An antibody Fv against a Bradyrhizobium DUF6894 protein

The starting design was an antibody Fv that sat with its three heavy-chain loops against a DUF6894 domain-containing protein from Bradyrhizobium. All structures and binding changes described here were predicted by computation, not observed in experiments.

Target sequence: MPYYSFDLVVGEEFKNQGGIILEDIEVASDRAVQLATELSQVKPELQSKGCAVRVTDRDHKEVYRTPLDPVPAWRR

Starting design: VH: QVQLVQSGAEVKKPGASVKVSCKASGYDFTVHSTNWVRQAPGQGLEWMGWIRPYGSDTNYAQKVQGRVTMTADTSTSTAYMDLRSLRSDDTAVYYCARTQVLNGYKFLDVWGQGTTVTVSS VL: DIVMTQTPLSLSVTPGQPASISCKSSQSLVRSDGQSALYWYLQKPGQPPQLLIYKASNLASGVPDRFSGSGSGTDFTLKISRVEAEDVGIYYCMQSFQLPYTFGQGTKVEIK

A model of the two together, with the target as the first chain:
């Protein structure tokens, strides 16, 4: 199963949040949204500053990015 | 707003091919798989397969393996389902649907309006 | 393939009365976290299916709380506490435990 790494993006800086083996990019993108939601709640000072969570693959290529303020109507 | 909009109805003869389009908006099209599900008149729902544009990844149901090709155009956020060698029992409404993931659980949360394909001699 | 079996296939309900639909899978849908990969959809006349319930018991956004889902493993139930005119249509259970994704045969709910 593929490995994914997660970074908090603040301006041009990347702050590693760790990595994990996940089934595929769909599962990894869901995990990124969960992390972004948690960071927005725990660190409200990051809201409205263009911060994001990015997902990188085993080759260090960015494959997904979500802003800290995504709130889907039914879940997040 | 998350939305899937499909191409219009098609009438085909047996042996022909049909290509149905599904235009996505309001979400990251490249990392979500797009499923195709059909429904014959008066019948239930039958999953046909999915495509995920990231990695050009596909999975087809055994019943249509070899007759179906699913593709995606990321520049237009549009998925396509091409069904070849049409038979009368391919007459159905064809839906596209987005895979949503919640804590590793996958399901079809947003559906297109459907495209009626009629195959008759 | 996982076979999904719904009962009844048709249900005629007096407005305001409860309705109950059963879905049984040919194998367990329980994943490692103890929840089930089981979903309920409503297809209203002339419309595409719409999600009602995910992971057996969780209401999708905008779905009224008169809908509820229960069960685990192989036996699942959708309940409507008070059927309204807008609830008319065909209800399907679906599993995503494994590919191919499969649906129950559908249960048509009508108002009598």
């Amino acid at each position: 199963m593929p490995y994914y790494s997660f970074d908090l993006v603040v301006g041009e800086e990347f702050k590693n949040q760790g990595g994990i083996i996940l089934e595929d990019i769909e599962v990894a993108s869901d995990r990124a949204v969960q992390l972004a939601t948690e960071l927005s709640q725990v660190k409200p000072e990051l809201q409205s500053k263009g911060c994001a969570v990015r997902v990188t693959d085993r080759d260090h290529k960015e494959v997904y990015r979500t802003p800290l303020d995504p709130v889907p109507a039914w879940r997040r | 707003q998350v939305q899937l909009v499909q191409s219009g109805a098609e009438v085909k003869k047996p042996g022909a091919s049909v290509k149905v389009s599904c235009k996505a908006s309001g979400y990251d099209f490249t990392v979500h798989s797009t499923n195709w599900v059909r429904q014959a008149p008066g019948q239930g729902l039958e999953w046909m397969g999915w495509i995920r544009p990231y990695g050009s990844d596909t999975n087809y149901a055994q019943k249509v393996q070899g007759r179906v090709t699913m593709t995606a155009d990321t520049s237009t956020s549009t998925a396509y389902m091409d069904l070849r060698s049409l038979r009368s029992d391919d007459t159905a409404v064809y839906y596209c649907a987005r895979t949503q993931v919640l804590n590793g659980y996958k399901f079809l949360d947003v559906w297109g309006q459907g495209t009626t394909v009629t195959v008759s001699s | 393939d996982i076979v999904m079996t719904q009962t009844p296939l048709s249900l005629s309900v007096t407005p305001g009365q409860p309705a109950s639909i059963s879905c049984k899978s040919s194998q367990s849908l329980v994943r490692s976290d103890g929840q089930s990969a089981l979903y309920w959809y409503l297809q209203k006349p002339g419309q595409p299916p719409q999600l009602l319930i995910y992971k057996a018991s969780n209401l999708a956004s905008g779905v009224p709380d008169r809908f509820s889902g229960s069960g685990s493993g192989t036996d699942f139930t959708l309940k409507i506490s008070r059927v309204e005119a807008e609830d008319v249509g065909i209800y399907y259970c679906m599993q995503s435990f494994q590919l191919p994704y499969t649906f129950g045969q559908g249960t048509k709910v009508e108002i009598k």

Binder residues carry H: or L: for the heavy or light chain, numbered sequentially along each; target residues have no prefix. In CDR-H1, H:Asp28 and H:Val31 lay against the strand residue Tyr64, while H:Ser33 hydrogen-bonded to Glu26 on a helix. In CDR-H2, H:Tyr54 covered Ile25 and Val63. H:Arg52 and, from CDR-H3, H:Lys106 formed salt bridges within an acidic cluster of Glu23, Asp24 and Glu26. CDR-H3 also followed the helix to Asp30 and Gln34.

The first step put asparagine in place of H:Val101, which lay against Glu26, Val27 and Asp30, and proline in place of H:Asn103, which hydrogen-bonded to Gln34 and, through its backbone, to Asp30. Predicted binding was greatly reduced, and the starting sequence remained the working design. No reliable pose emerged. Proline lacks a backbone amide hydrogen and asparagine is more polar than valine, so either could have disturbed the fit along the helix.

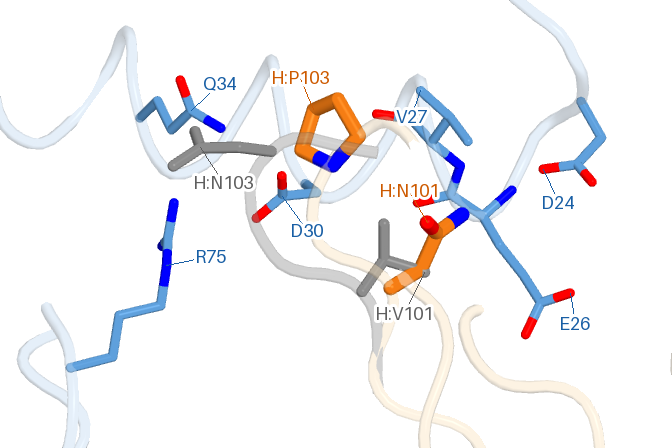
Asparagine at H:101 and proline at H:103, overlaid on the earlier pose by Asp24, Glu26, Val27, Asp30, Gln34 and Arg75, with old side chains gray, new ones orange and target residues blue. Throughout, dashed lines are the polar contacts of just the one model drawn; a bond that most other predictions lack is treated as absent in the text.

The next step placed threonine at H:Asp28, which rested on Tyr64, and methionine at H:Gln100, which grazed Trp74. The pair was computed to be favorable and was carried forward. Threonine kept the Tyr64 contact, while methionine found no lasting partner. The contacts did not explain the gain, although shedding a negative charge near an acidic surface may have helped.

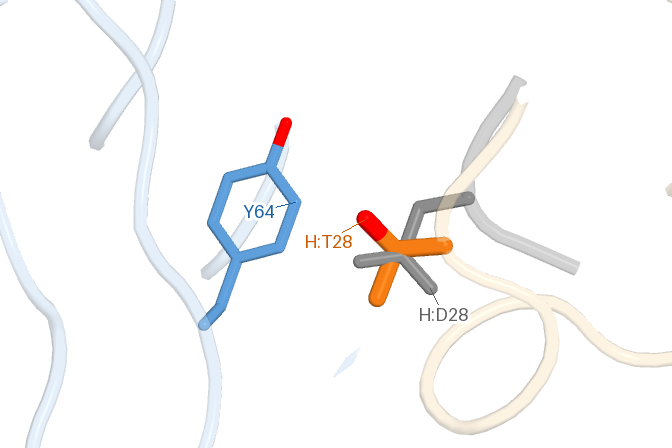
Threonine in place of H:Asp28, beside Tyr64.

Proline was then tried in place of H:Thr28, on Tyr64, with asparagine in place of the framework residue L:Tyr54, which only brushed Trp74. Predicted binding was essentially unchanged, and neither was kept. Proline touched both Tyr64 and Trp74, while asparagine made no steady contact. H:Val2 and H:Tyr27 also met Trp74, and H:Arg98 hydrogen-bonded to its backbone. These added contacts apparently brought no net benefit.

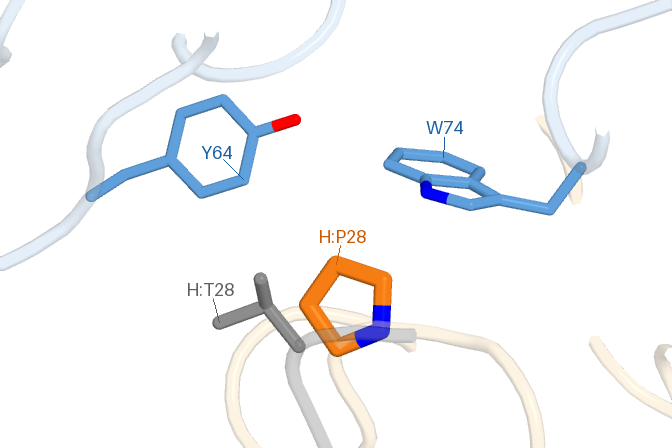
Proline in place of H:Thr28, with Tyr64 and Trp74.

Another step set arginine in place of H:Tyr54, which covered Ile25 and Val63 and now hydrogen-bonded to Asp57, and glycine in place of L:Tyr54, at the edge of Trp74. This reduced predicted binding and was dropped. Arginine formed a salt bridge with Asp57 and retained Val63 but not Ile25; glycine had no stable partner. H:Gly104 gained a backbone hydrogen bond to Asp30, while H:Arg52 lost its packing against Glu26. The new charge pair may have been a poor exchange for an aromatic ring over nonpolar residues, though the glycine could also have contributed.

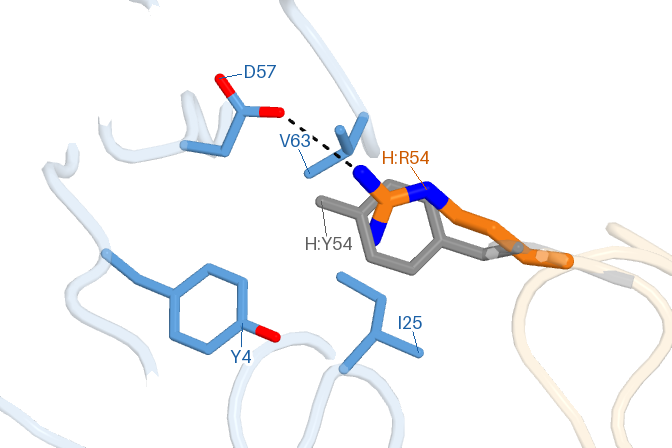
Arginine in place of H:Tyr54, among Tyr4, Ile25, Asp57 and Val63.

Valine went in place of H:Leu102, which leaned on Trp74. Predicted binding stayed about the same, so leucine remained. The shorter side chain left Trp74 and just reached Asp30, suggesting that this position's contact with the indole ring contributed little.

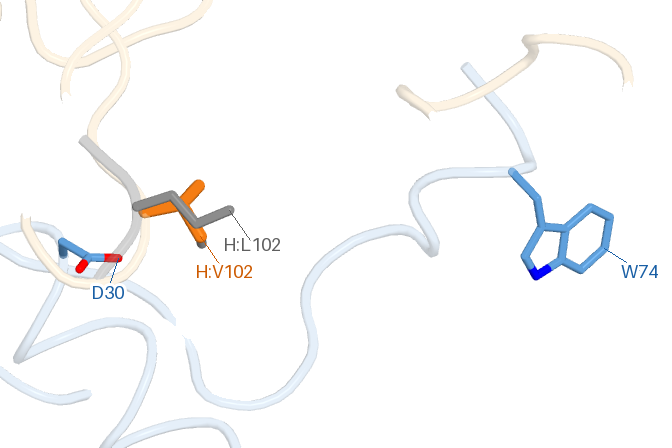
Valine in place of H:Leu102, with Asp30 and Trp74.

Aspartate in place of H:Val101, which lay on Glu26, Val27 and Asp30, came together with arginine in place of H:Lys106, then salt-bridged to Glu23 and Asp24. The combination was computed to be strongly unfavorable and was discarded. The variant could not be placed with confidence. Arginine preserved the positive charge, whereas aspartate brought a carboxylate close to Glu26 and Asp30, making repulsion the likelier cause, although neither replacement was tested alone.

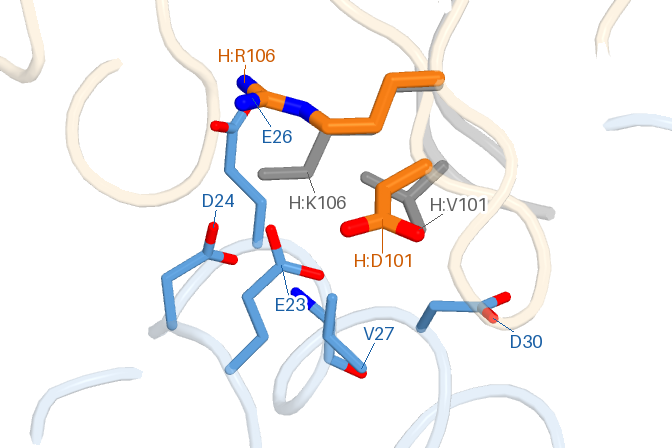
Aspartate at H:101 and arginine at H:106, overlaid on the earlier pose by Glu23, Asp24, Glu26, Val27 and Asp30.

Leucine was next put in place of H:Asp109, a CDR-H3 residue with no consistent target contact. Predicted binding improved, and leucine joined the working design. It settled against Trp74, while H:Met100 gained contact with Ala73 and H:Arg98 hydrogen-bonded to the backbone of Arg76. A nonpolar side chain probably offered the indole a better surface than a carboxylate had, helping to seat the target's C-terminal segment.

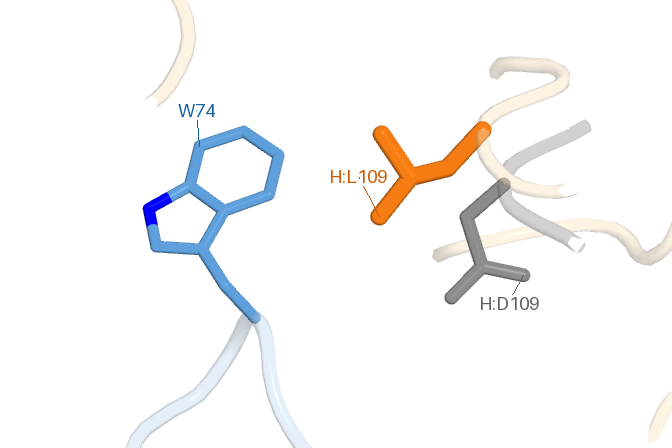
Leucine in place of H:Asp109, beside Trp74.

The following step put glutamate in place of H:Met100, now on Ala73, and aspartate in place of H:Leu109, on Trp74. The result was computed to be unfavorable, and the working design stood. Glutamate lay against Trp74 and H:Lys106 gained a salt bridge to Glu26, but aspartate again had no partner and the bond from H:Arg98 to Arg76 disappeared. Undoing the leucine replacement could plausibly account for the loss, leaving the glutamate's share uncertain.

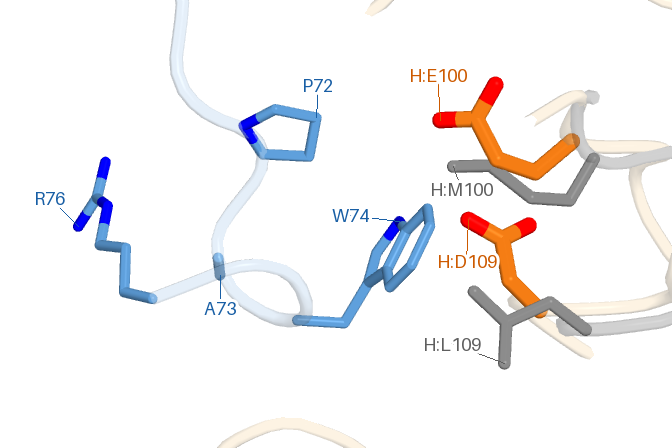
Glutamate at H:100 and aspartate at H:109, with Pro72, Ala73, Trp74 and Arg76.

Glutamate was then introduced in place of both H:Arg52 and H:Arg98. The former lay along Asp24, Ile25 and Glu26, forming salt bridges with both acids; the latter bonded to the Arg76 backbone. Predicted binding was sharply reduced, and both arginines stayed. No dependable pose was found. Reversing the charge opposite Asp24 and Glu26 probably turned attraction into repulsion, and the change at H:98 may have added to the cost.

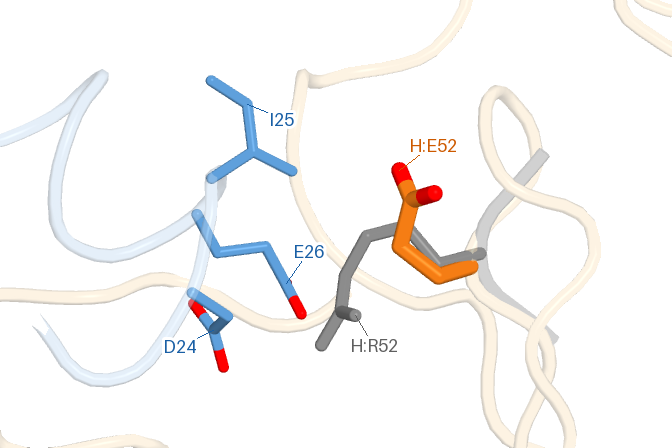
Glutamate in place of H:Arg52, overlaid on the earlier pose by Asp24, Ile25 and Glu26.

Glutamine was tried in place of H:Val31, which nestled against Ile25 and Tyr64. This single replacement was computed to be highly unfavorable and was not retained. Glutamine kept Tyr64 but lost Ile25, and packing also lapsed between H:Thr28 and Tyr64 and between H:Arg52 and Glu26. The site seemed to need a compact nonpolar group, with a longer polar one unsettling its neighbors.

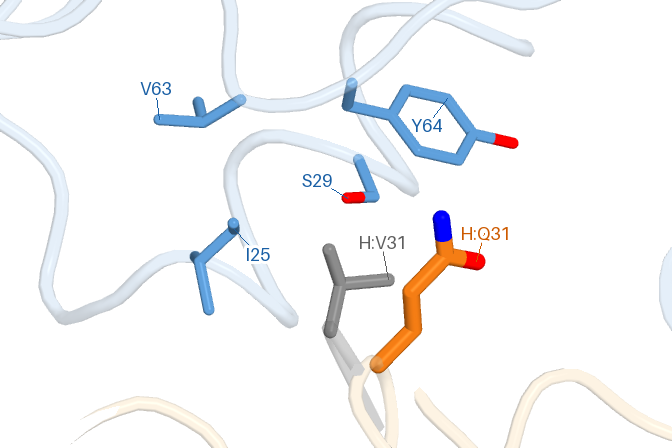
Glutamine in place of H:Val31, among Ile25, Ser29, Val63 and Tyr64.

Asparagine went in place of H:Arg52, the neighbor of Ile25 and salt-bridge partner of Asp24 and Glu26. Predicted binding was reduced, so arginine was kept. Asparagine merely skimmed Ile25 and Glu26, although H:Lys106 picked up a salt bridge to Glu26. Arginine's reach and charge both appeared to matter, in keeping with the earlier charge reversal.

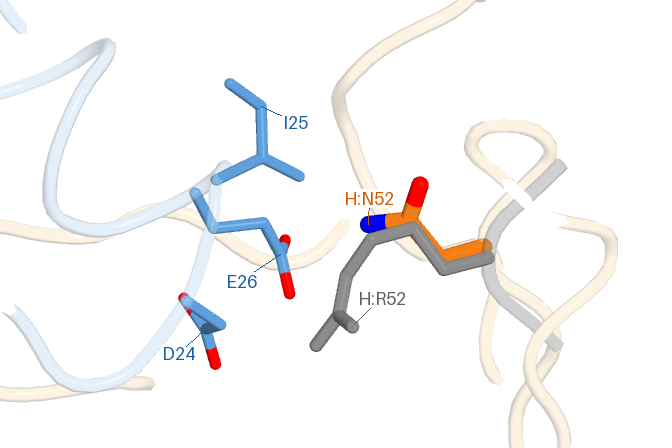
Asparagine in place of H:Arg52, with Asp24, Ile25 and Glu26.

The next step put alanine in place of H:Gly26, which had no regular target contact, and of H:Tyr54, which engaged Ile25, Val63 and Asp57. Computed to be unfavorable, the pair was set aside. Neither alanine held a contact, and L:Ser61 came away from Trp74. Loss of the tyrosine's ring and hydroxyl was the simplest explanation, consistent with the arginine variant, though both steps included a second replacement.

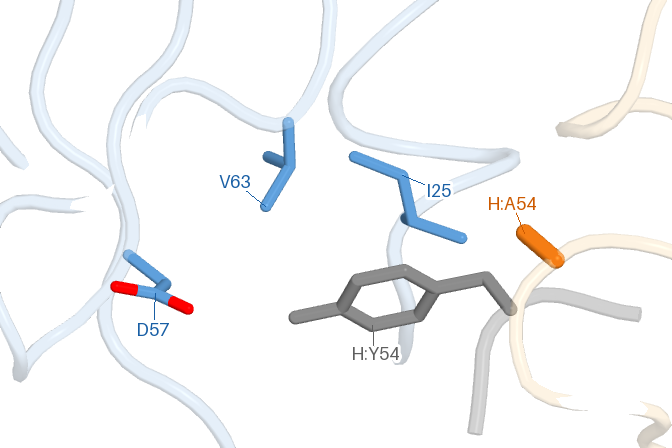
Alanine in place of H:Tyr54, with Ile25, Asp57 and Val63.

Tryptophan in place of H:Tyr27, which grazed Arg76, was combined with lysine in place of H:His32, which lightly touched Glu26 and Ser29. Together they reduced predicted binding, and neither was adopted. Tryptophan brushed Trp74, and lysine hydrogen-bonded to Ser29 and the Arg76 backbone. However, H:Met100 lost Ala73, and both H:Leu109 and L:Ser61 lost Trp74. The new polar bonds may have come at the expense of more valuable nonpolar packing.

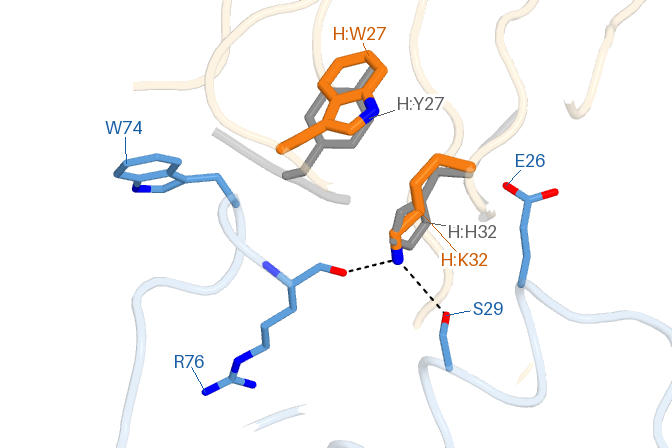
Lysine at H:32 and tryptophan at H:27, with Glu26, Ser29, Trp74 and Arg76.

Tryptophan was then put in place of H:Met100, which rested on Ala73. There was no appreciable change in predicted binding, and methionine stayed. The ring lay against Arg75 instead, apparently trading one contact for another of similar worth.

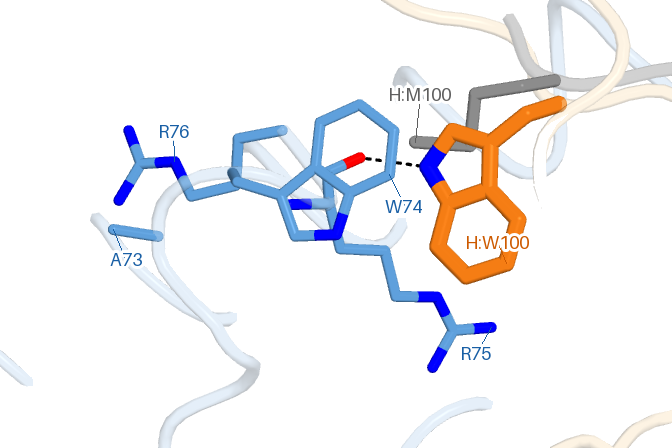
Tryptophan in place of H:Met100, with Ala73, Trp74, Arg75 and Arg76.

Another step put phenylalanine in place of H:His32, in marginal contact with Glu26 and Ser29, and serine in place of L:Ala37, a CDR-L1 residue without a steady partner. Predicted binding was improved, and both entered the working design. Phenylalanine fitted against Ser29 and Tyr64, serine made no lasting contact, and H:Lys106 exchanged its Glu23 salt bridge for one with Glu26, against which it also packed. The phenyl ring probably extended the nonpolar patch around Tyr64, though an indirect effect of serine could not be excluded.

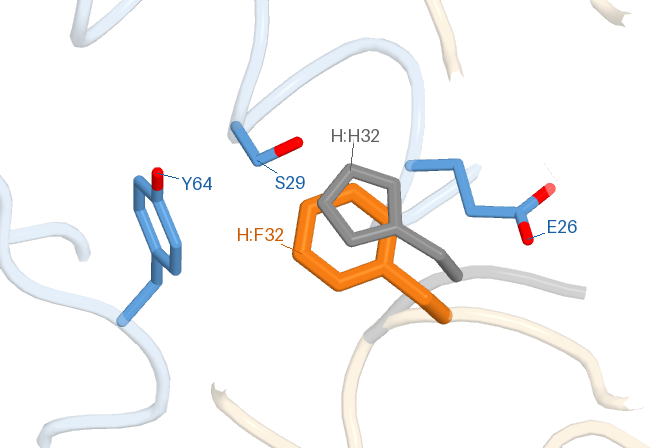
Phenylalanine in place of H:His32, with Glu26, Ser29 and Tyr64.

The best design overall carried H:Thr28, H:Phe32, H:Met100, H:Leu109 and L:Ser37. Its predicted binding was greatly improved over the start, and its interface was modelled with moderate confidence.

Final design: VH: QVQLVQSGAEVKKPGASVKVSCKASGYTFTVFSTNWVRQAPGQGLEWMGWIRPYGSDTNYAQKVQGRVTMTADTSTSTAYMDLRSLRSDDTAVYYCARTMVLNGYKFLLVWGQGTTVTVSS VL: DIVMTQTPLSLSVTPGQPASISCKSSQSLVRSDGQSSLYWYLQKPGQPPQLLIYKASNLASGVPDRFSGSGSGTDFTLKISRVEAEDVGIYYCMQSFQLPYTFGQGTKVEIK

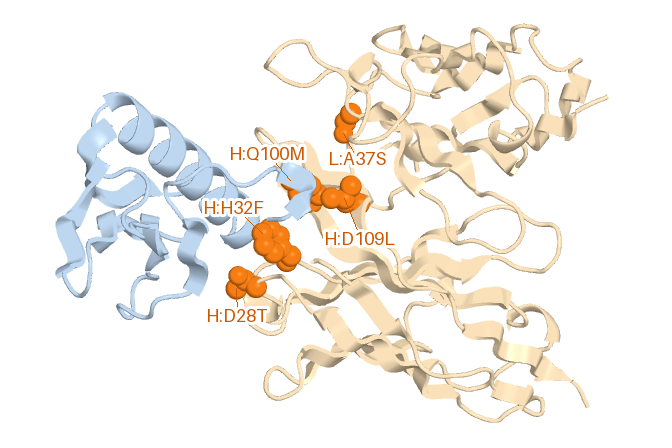
The whole final complex, with the target pale blue, the binder pale orange and side chains that differ from the start as orange spheres.

Taken together, the predictions favored long, positively charged side chains opposite Asp24 and Glu26, most clearly H:Arg52, accompanied by H:Lys106 and hydrogen bonds from H:Ser33. Over Ile25, Val63 and Tyr64 they favored a compact nonpolar residue at H:31 and, on the evidence of paired replacements, aromatic rings at H:32 and H:54. Trp74 was better served by leucine than aspartate at H:109, within a surface completed by H:Phe107, L:Leu51, L:Tyr54, L:Ala60 and L:Ser61. Along the helix, they supported keeping H:Val101 and the backbone hydrogen bonds to Asp30, while H:100 and H:102 allowed some variation. They weighed against carboxylates facing the acidic residues, proline where the backbone bonded to the target, and polar contacts gained at the cost of nonpolar packing.